Substitutions in a nanobody against Hexamita inflata frataxin

The target is frataxin from Hexamita inflata: MNSHVCKCEPFTAIADKCLEEVTKYIDKKLPDAETKESHGVFAFKTDAGEFVLNRQVPEKQMWLSSPVSGPSHFDYVQNRFYEKNKKIGLSELLEKEIDQILKQ

The starting nanobody, numbered sequentially along the chain: DVQLVESGGGLVQPGGSLRLSCAASESISNIILLAWYRQGPGEQRELVAVITDEGSTNYADSVKGRFTISRDNAKNMVYLLMSNLRPEDTAVYYCNRESRDPWGQGTQVTVSS

Folding the sequences together gives this model.
Amino acid sequence: MNSHVCKCEPFTAIADKCLEEVTKYIDKKLPDAETKESHGVFAFKTDAGEFVLNRQVPEKQMWLSSPVSGPSHFDYVQNRFYEKNKKIGLSELLEKEIDQILKQ
Amino acid sequence: DVQLVESGGGLVQPGGSLRLSCAASESISNIILLAWYRQGPGEQRELVAVITDEGSTNYADSVKGRFTISRDNAKNMVYLLMSNLRPEDTAVYYCNRESRDPWGQGTQVTVSS
């Protein structure tokens, strides 16, 4: 029986996939940016400052420290990471802020 | 492996303050993210604050405005200044990097009148 039958993923796997996807996005969008990677953490530098994305496995969240919008906490709901207070998804926030930085 | 040792806990009354300390066995200058966690009786361990290598901070909603995380790379120390403490802040507090094993023994904070 193959792994395709798994009914749920541990949050660690979901979070690490999110980190991988963000890493690939930043590598494509900002190929010259300095990046840093550690266990469960991805950081990249822009003209606006350093972004740091970390997983928070105990709380089942992704946390972003953005030089543009400050700190955000994203809950995993409906197969995506969403910040309820700012009413924005993780991908949406990153795309918006990176686009803003690139237009400067 | 960096070892992190927590201290500074104790018994305080509601509204009181405490400063927790976390001593690292090696340089923390290259550690992207350092954090304080807490675990109350019968509860899961939860993140309360993080600080990045460049000094940016992020806090759980339950402690925002009351707790301040800081790091002193020269002294290999991480701190948590806790103000306006409430009974629900009662927990064992842990310092850690990127939520990795091993965890320290923690330091007990008890807020009770």

None of these binders has been made or tested, so the structures and binding effects are all predictions.

Per the model, I32F in the binder's CDR1 probably impairs recognition of the target severely compared with the reference (the best design so far, here the starting one). I32 rests against target K36 and V41, while with phenylalanine no reliable binding pose emerges. A rigid ring may fit poorly against these strand residues. The reference changes only when a candidate beats it.

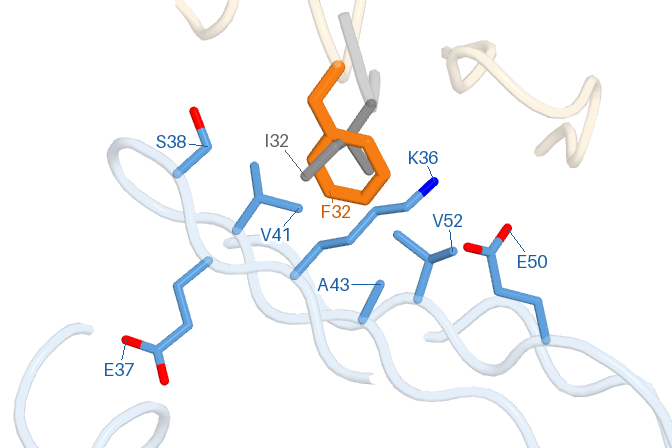
I32F beside target K36, V41 and V52, with the old side chain gray, the new one orange and target residues blue. In every panel, a dashed line is a polar contact in that particular model; some don't hold up in repeat predictions, and the text doesn't count them.

Consider E54Y in CDR2, which tends to worsen predicted binding. Binder E54 forms a salt bridge with target K45 while lying against the like-charged target E50. Tyrosine keeps the contact with that glutamate but cannot pair with the lysine, which seems to cost more than relieving the repulsion gains.

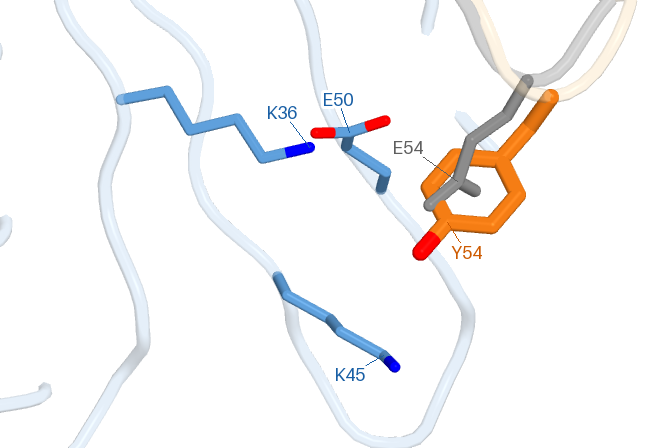
E54Y with target K36, K45 and E50.

Once L33M is in CDR1, affinity is expected to be much lower. Leucine sits against target N54, and the methionine candidate cannot be placed with confidence. Both residues are hydrophobic, so the branched shape of leucine may be what matters.

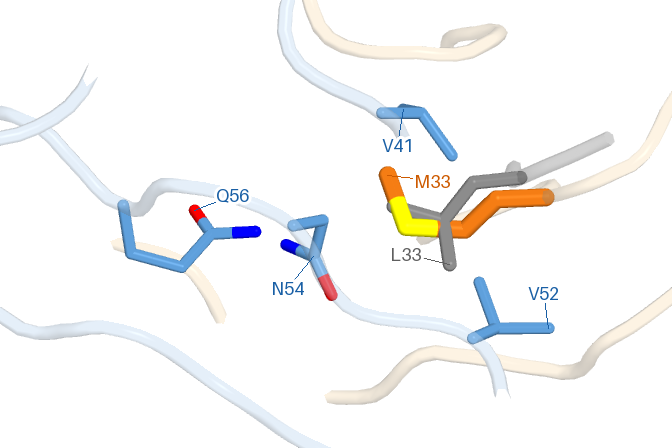
L33M with target V41, V52, N54 and Q56.

According to the model, E98Q in CDR3 probably enhances recognition. The glutamate hydrogen-bonds to target S38 and touches target V41. Glutamine keeps the valine contact and bonds to the backbone of target R55 instead. A neutral amide can donate as well as accept hydrogen bonds, which may suit a strand's backbone. This candidate becomes the reference.

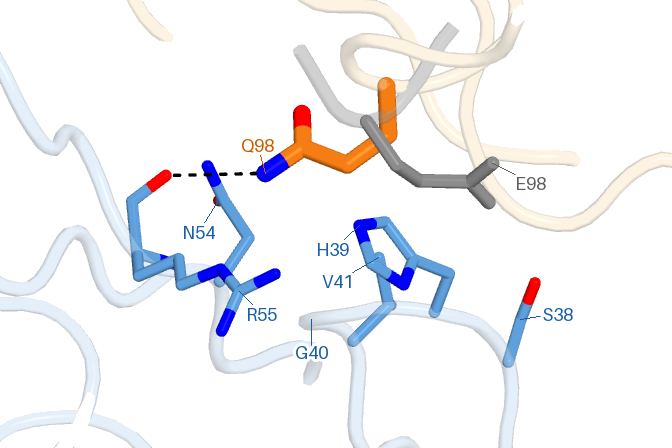
E98Q with target S38, V41 and R55.

Consider N58T in CDR2 with Q98R and S99H in CDR3, which together tend to worsen predicted binding greatly. In the reference, binder N58 lies against target W63 and P71 and hydrogen-bonds to target H73 and the L64 backbone. Binder Q98 has its bond to target R55, and binder S99 makes no lasting contact. The candidate has no dependable pose, and the blame cannot be divided from this result.

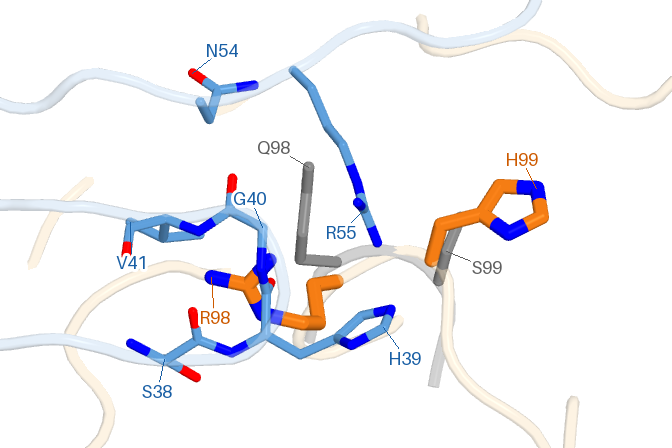
Q98R and S99H, laid onto the earlier design's pose, with target H39, V41 and R55.

With S56M in CDR2, modelled affinity is higher. Serine only grazes target S65, whereas methionine settles against it. The longer, flexible side chain probably covers surface that serine cannot reach. M56 joins Q98 in the reference.

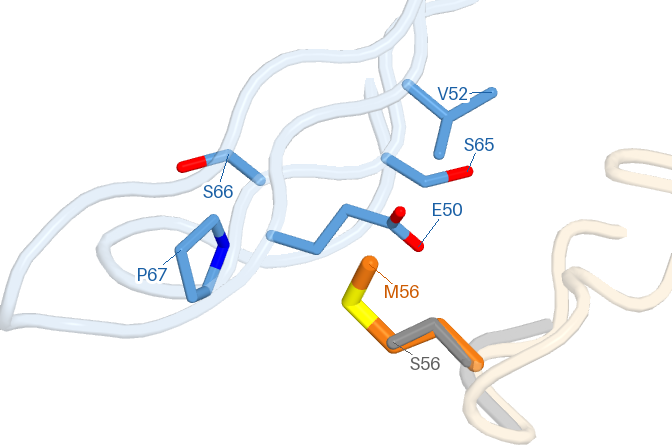
S56M with target S65, S66 and P67.

Per the model, combining M56Y, N58D and Q98G probably damages recognition badly. These replace the methionine against target S65, the asparagine bonded to target L64 and H73, and a glutamine that in this reference only brushes target H39. No trustworthy pose results, so the new contacts are unknown and no single substitution can be held responsible.

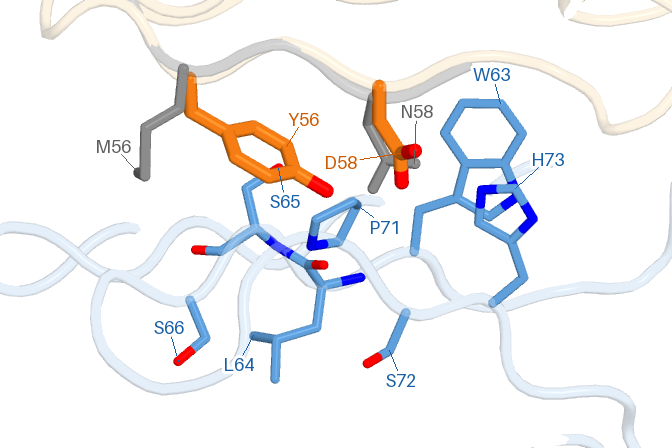
N58D and M56Y, laid onto the earlier design's pose, with target W63, L64, S65 and H73.

Take S99D in CDR3, which tends to leave predicted binding about where it was. Serine has no steady partner, and aspartate just reaches target H39. Binder Q98 picks up a hydrogen bond to target N54, without evident benefit. The reference keeps S99.

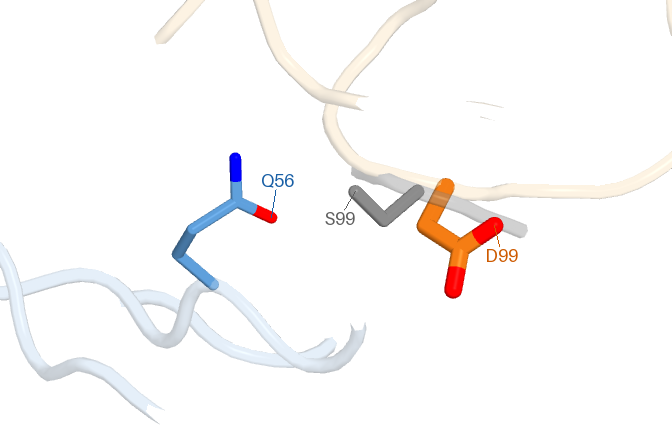
S99D with target Q56.

Once T57V is in CDR2, computed affinity is essentially unchanged. These similarly shaped residues both skim target P71, so the threonine hydroxyl appears to matter little. Binder Q98 gains a contact with target G40, but the reference stays as it is.

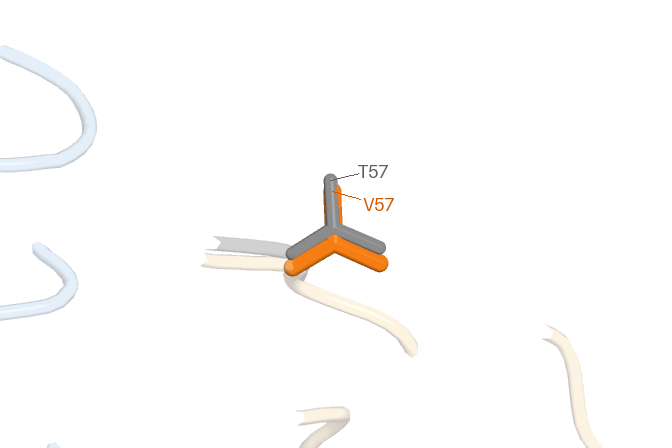
T57V, with no target residue near enough to be drawn.

In the model, D53E in CDR2 together with S99D and R100P in CDR3 probably enhances recognition. Binder E53 keeps the salt bridge to target K36, and its longer chain now lies against target E50 despite their like charges. Binder D99 forms a salt bridge with target R55, and proline touches target H39 as arginine did. Binder E54 also gains a hydrogen bond to the target E50 backbone, and binder M56 reaches target P67. S99D alone was neutral, so the gain presumably depends on the other substitutions or the combination. All three enter the reference.

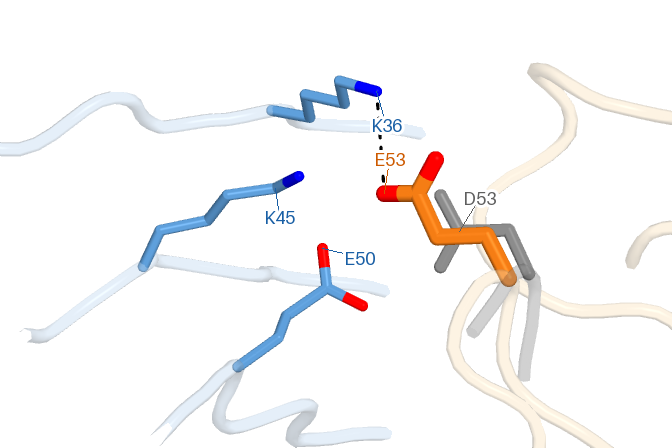
D53E with target K36, K45 and E50.

Consider E54K, which tends to weaken predicted binding sharply. The salt bridge to target K45 and the bond to the target E50 backbone disappear, leaving lysine in only faint contact. Binder E53 also loses its close fit against target E50, and binder M56 leaves target P67. Lysine might seem a good partner for the nearby glutamate, but as with tyrosine, giving up the acid facing target K45 appears to dominate.

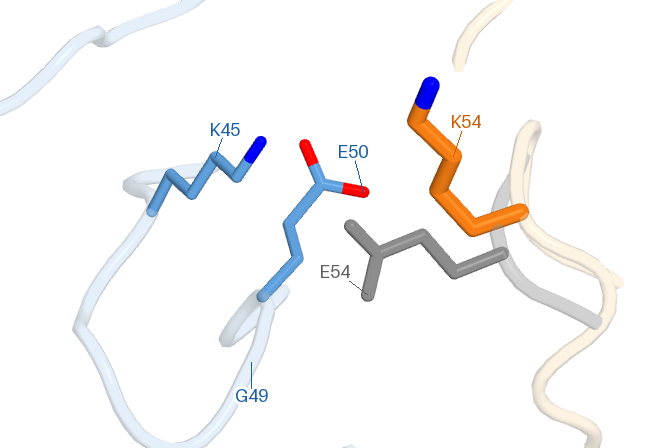
E54K with target K45, G49 and E50.

When V50S is introduced in CDR2, affinity is expected to be lower. Valine sits against target W63, and serine hardly reaches it. A small polar group is probably poor cover for the tryptophan ring.

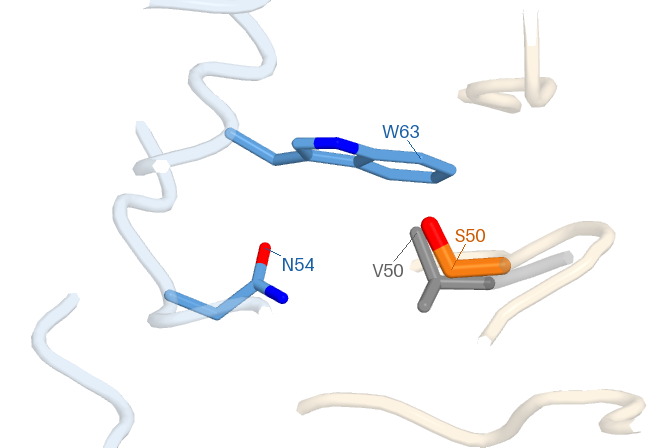
V50S with target N54 and W63.

Per the model, N58T alone probably impairs recognition severely. The nanobody adopts a different pose, in which threonine touches and hydrogen-bonds to target E50, and this position's contacts with target W63, L64, P71 and H73 are gone. The shorter, branched residue apparently cannot replace the amide as an anchor. It might be enough to explain the earlier result with Q98R and S99H, though that does not clear those two.

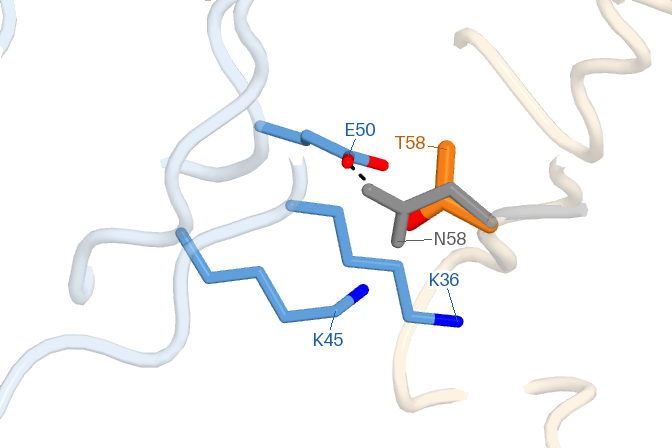
N58T, with the old binder laid onto the new pose, beside target K36, K45 and E50.

Consider I32Y, which tends to make predicted binding far worse. Tyrosine retains the contacts with target K36 and V41, extends to target A43, E50 and V52, and hydrogen-bonds to that glutamate. Meanwhile binder E53 loses its fit against target E50, and binder P100 leaves target H39. The richer local contacts do not explain the drop, but taken with I32F, it suggests that an aromatic ring here disturbs how the nanobody sits.

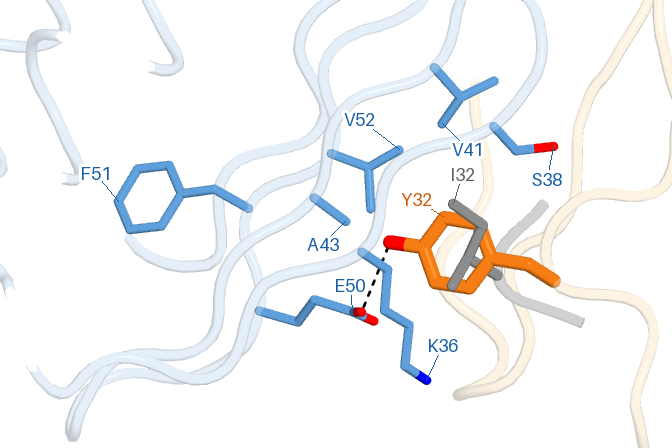
I32Y with target K36, V41, A43, E50 and V52.

Once N58D is in the sequence by itself, modelled affinity is lower. Aspartate stays against target W63 and P71 and still bonds to target H73, but the bond to the target L64 backbone is lost, plausibly because a carboxylate lacks the amide's donor. Binder Y59 loses its backbone bond to target H73, and binder L33 and M56 lose contact with target V41 and P67, respectively. A new bond from binder Q98 to target Q56 does not compensate.

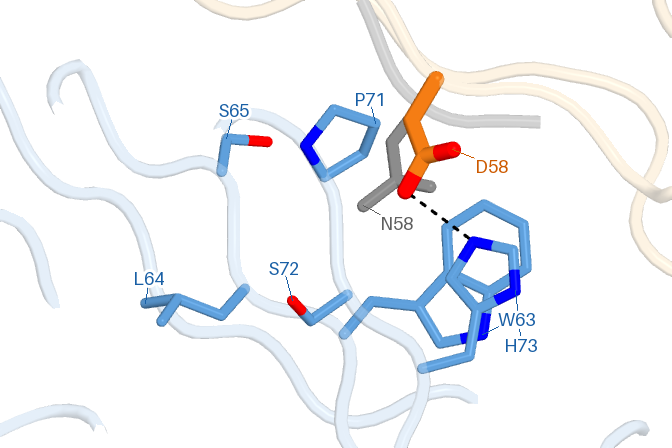
N58D with target W63, L64, P71 and H73.

By the model's account, L33V in CDR1 with T52V and Y59Q in CDR2 probably harms recognition greatly. In the reference, binder L33 touches target V41 and N54, binder T52 touches target V52, and the binder Y59 backbone bonds to target H73. The candidate yields no credible pose. Shortening the leucine is a suspect, given L33M, but none of these substitutions is isolated.

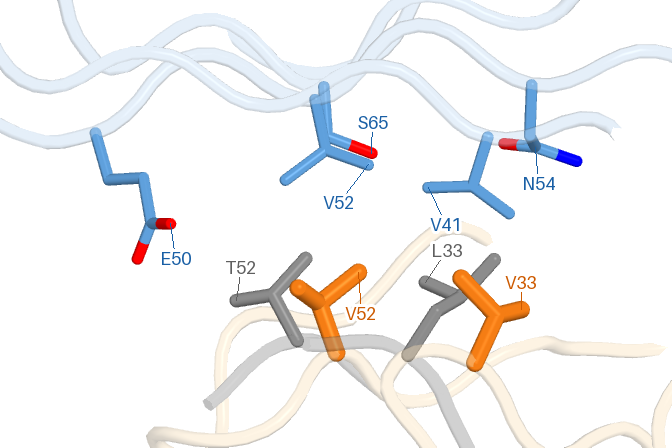
L33V and T52V with target V41, V52 and N54.

Take P100G in CDR3, which tends to improve predicted binding. Proline touches target H39, while glycine has no persistent contact. The gains appear elsewhere: binder L33 reaches target V52, and binder Q98 adds contact with target G40 and a hydrogen bond to target N54. A more flexible backbone may let the loop seat better. The reference now carries G100.

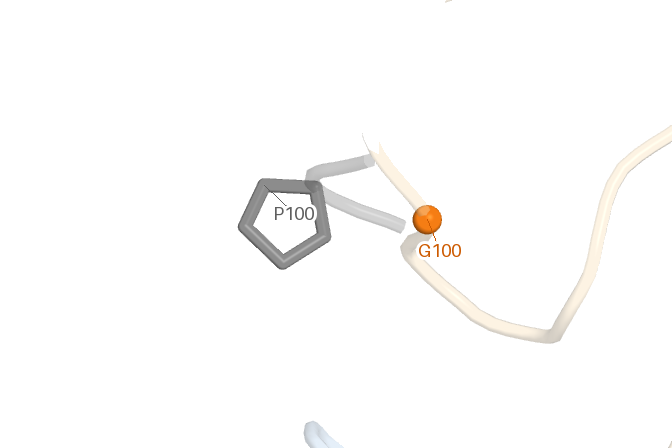
P100G, with the old binder laid onto the new pose and no target residue near enough to be drawn.

With Q98Y in place, affinity is expected to be far lower. Like glutamine, tyrosine lies against target G40, V41 and N54 and bonds to the target R55 backbone. It adds contact with that arginine but loses the hydrogen bond to target N54. That loss and the ring's bulk may contribute, though the contacts hardly account for so large a drop.

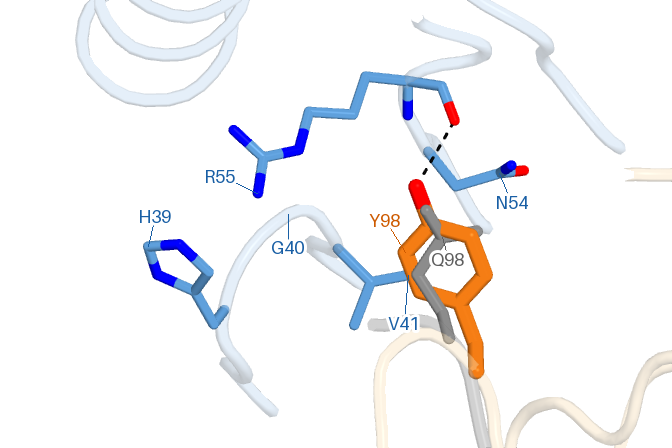
Q98Y with target G40, V41, N54 and R55.

Per the model, I32T and L33F in CDR1 with T57R in CDR2 probably impair recognition. Binder I32 now rests against target K36, E37 and V52, and threonine trades this for a hydrogen bond to the lysine. Phenylalanine keeps target V41 and N54 but loses target V52, and arginine skims target P71 as threonine did. Hydrogen bonds to target K36, H39 and S65 appear elsewhere, while binder L47, E53 and Q98 lose close contacts. Poorer hydrophobic fit may outweigh the new bonds, but the substitutions cannot be judged separately.

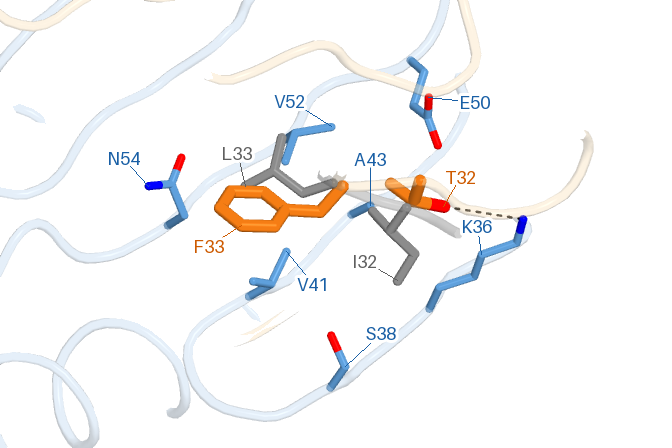
I32T and L33F with target K36, V41, V52 and N54.

The best design overall is the P100G candidate, which has a confidently modelled interface and is predicted to bind far better than the start. Its net substitutions are D53E, S56M, E98Q, S99D and R100G.

Its sequence is: DVQLVESGGGLVQPGGSLRLSCAASESISNIILLAWYRQGPGEQRELVAVITEEGMTNYADSVKGRFTISRDNAKNMVYLLMSNLRPEDTAVYYCNRQDGDPWGQGTQVTVSS

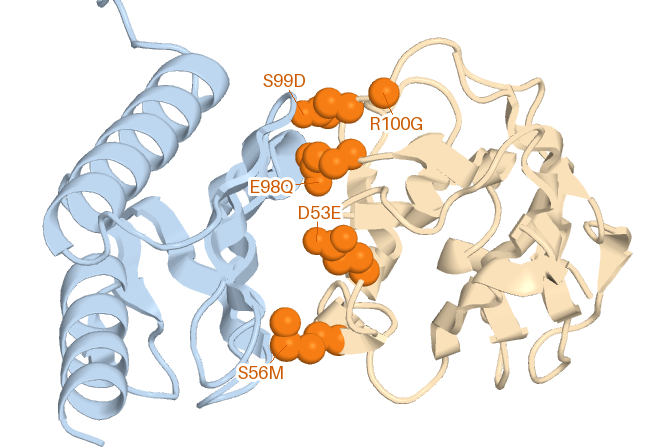
The whole final complex, with the target pale blue, the binder pale orange and side chains that differ from the start as orange spheres.

The predictions favor a binder that covers this target's strands with moderately sized nonpolar side chains: binder I32 and L33 around target K36, V41, V52 and N54, binder V50 against target W63, and binder M56 along target S65 to P67. Framework L47 also lies against target W63, though it was never varied.

They also favor neutral amides at binder positions 58 and 98, where asparagine bonds to target H73 and the L64 backbone, and glutamine to target N54 and the R55 backbone. Acids at binder positions 53 and 99 pair with target K36 and R55, although their individual benefit is unproven. Glutamate is preferred at binder position 54, even though its salt bridge to target K45 is absent from the final model. Glycine suits binder position 100, and position 57 accepts threonine or valine.

On the binder, the predictions argue against aromatic rings at 32, 54 and 98, methionine at 33, serine at 50, lysine at 54, and threonine or aspartate at 58. They favor preserving the fit of the whole interface over adding contacts at one residue.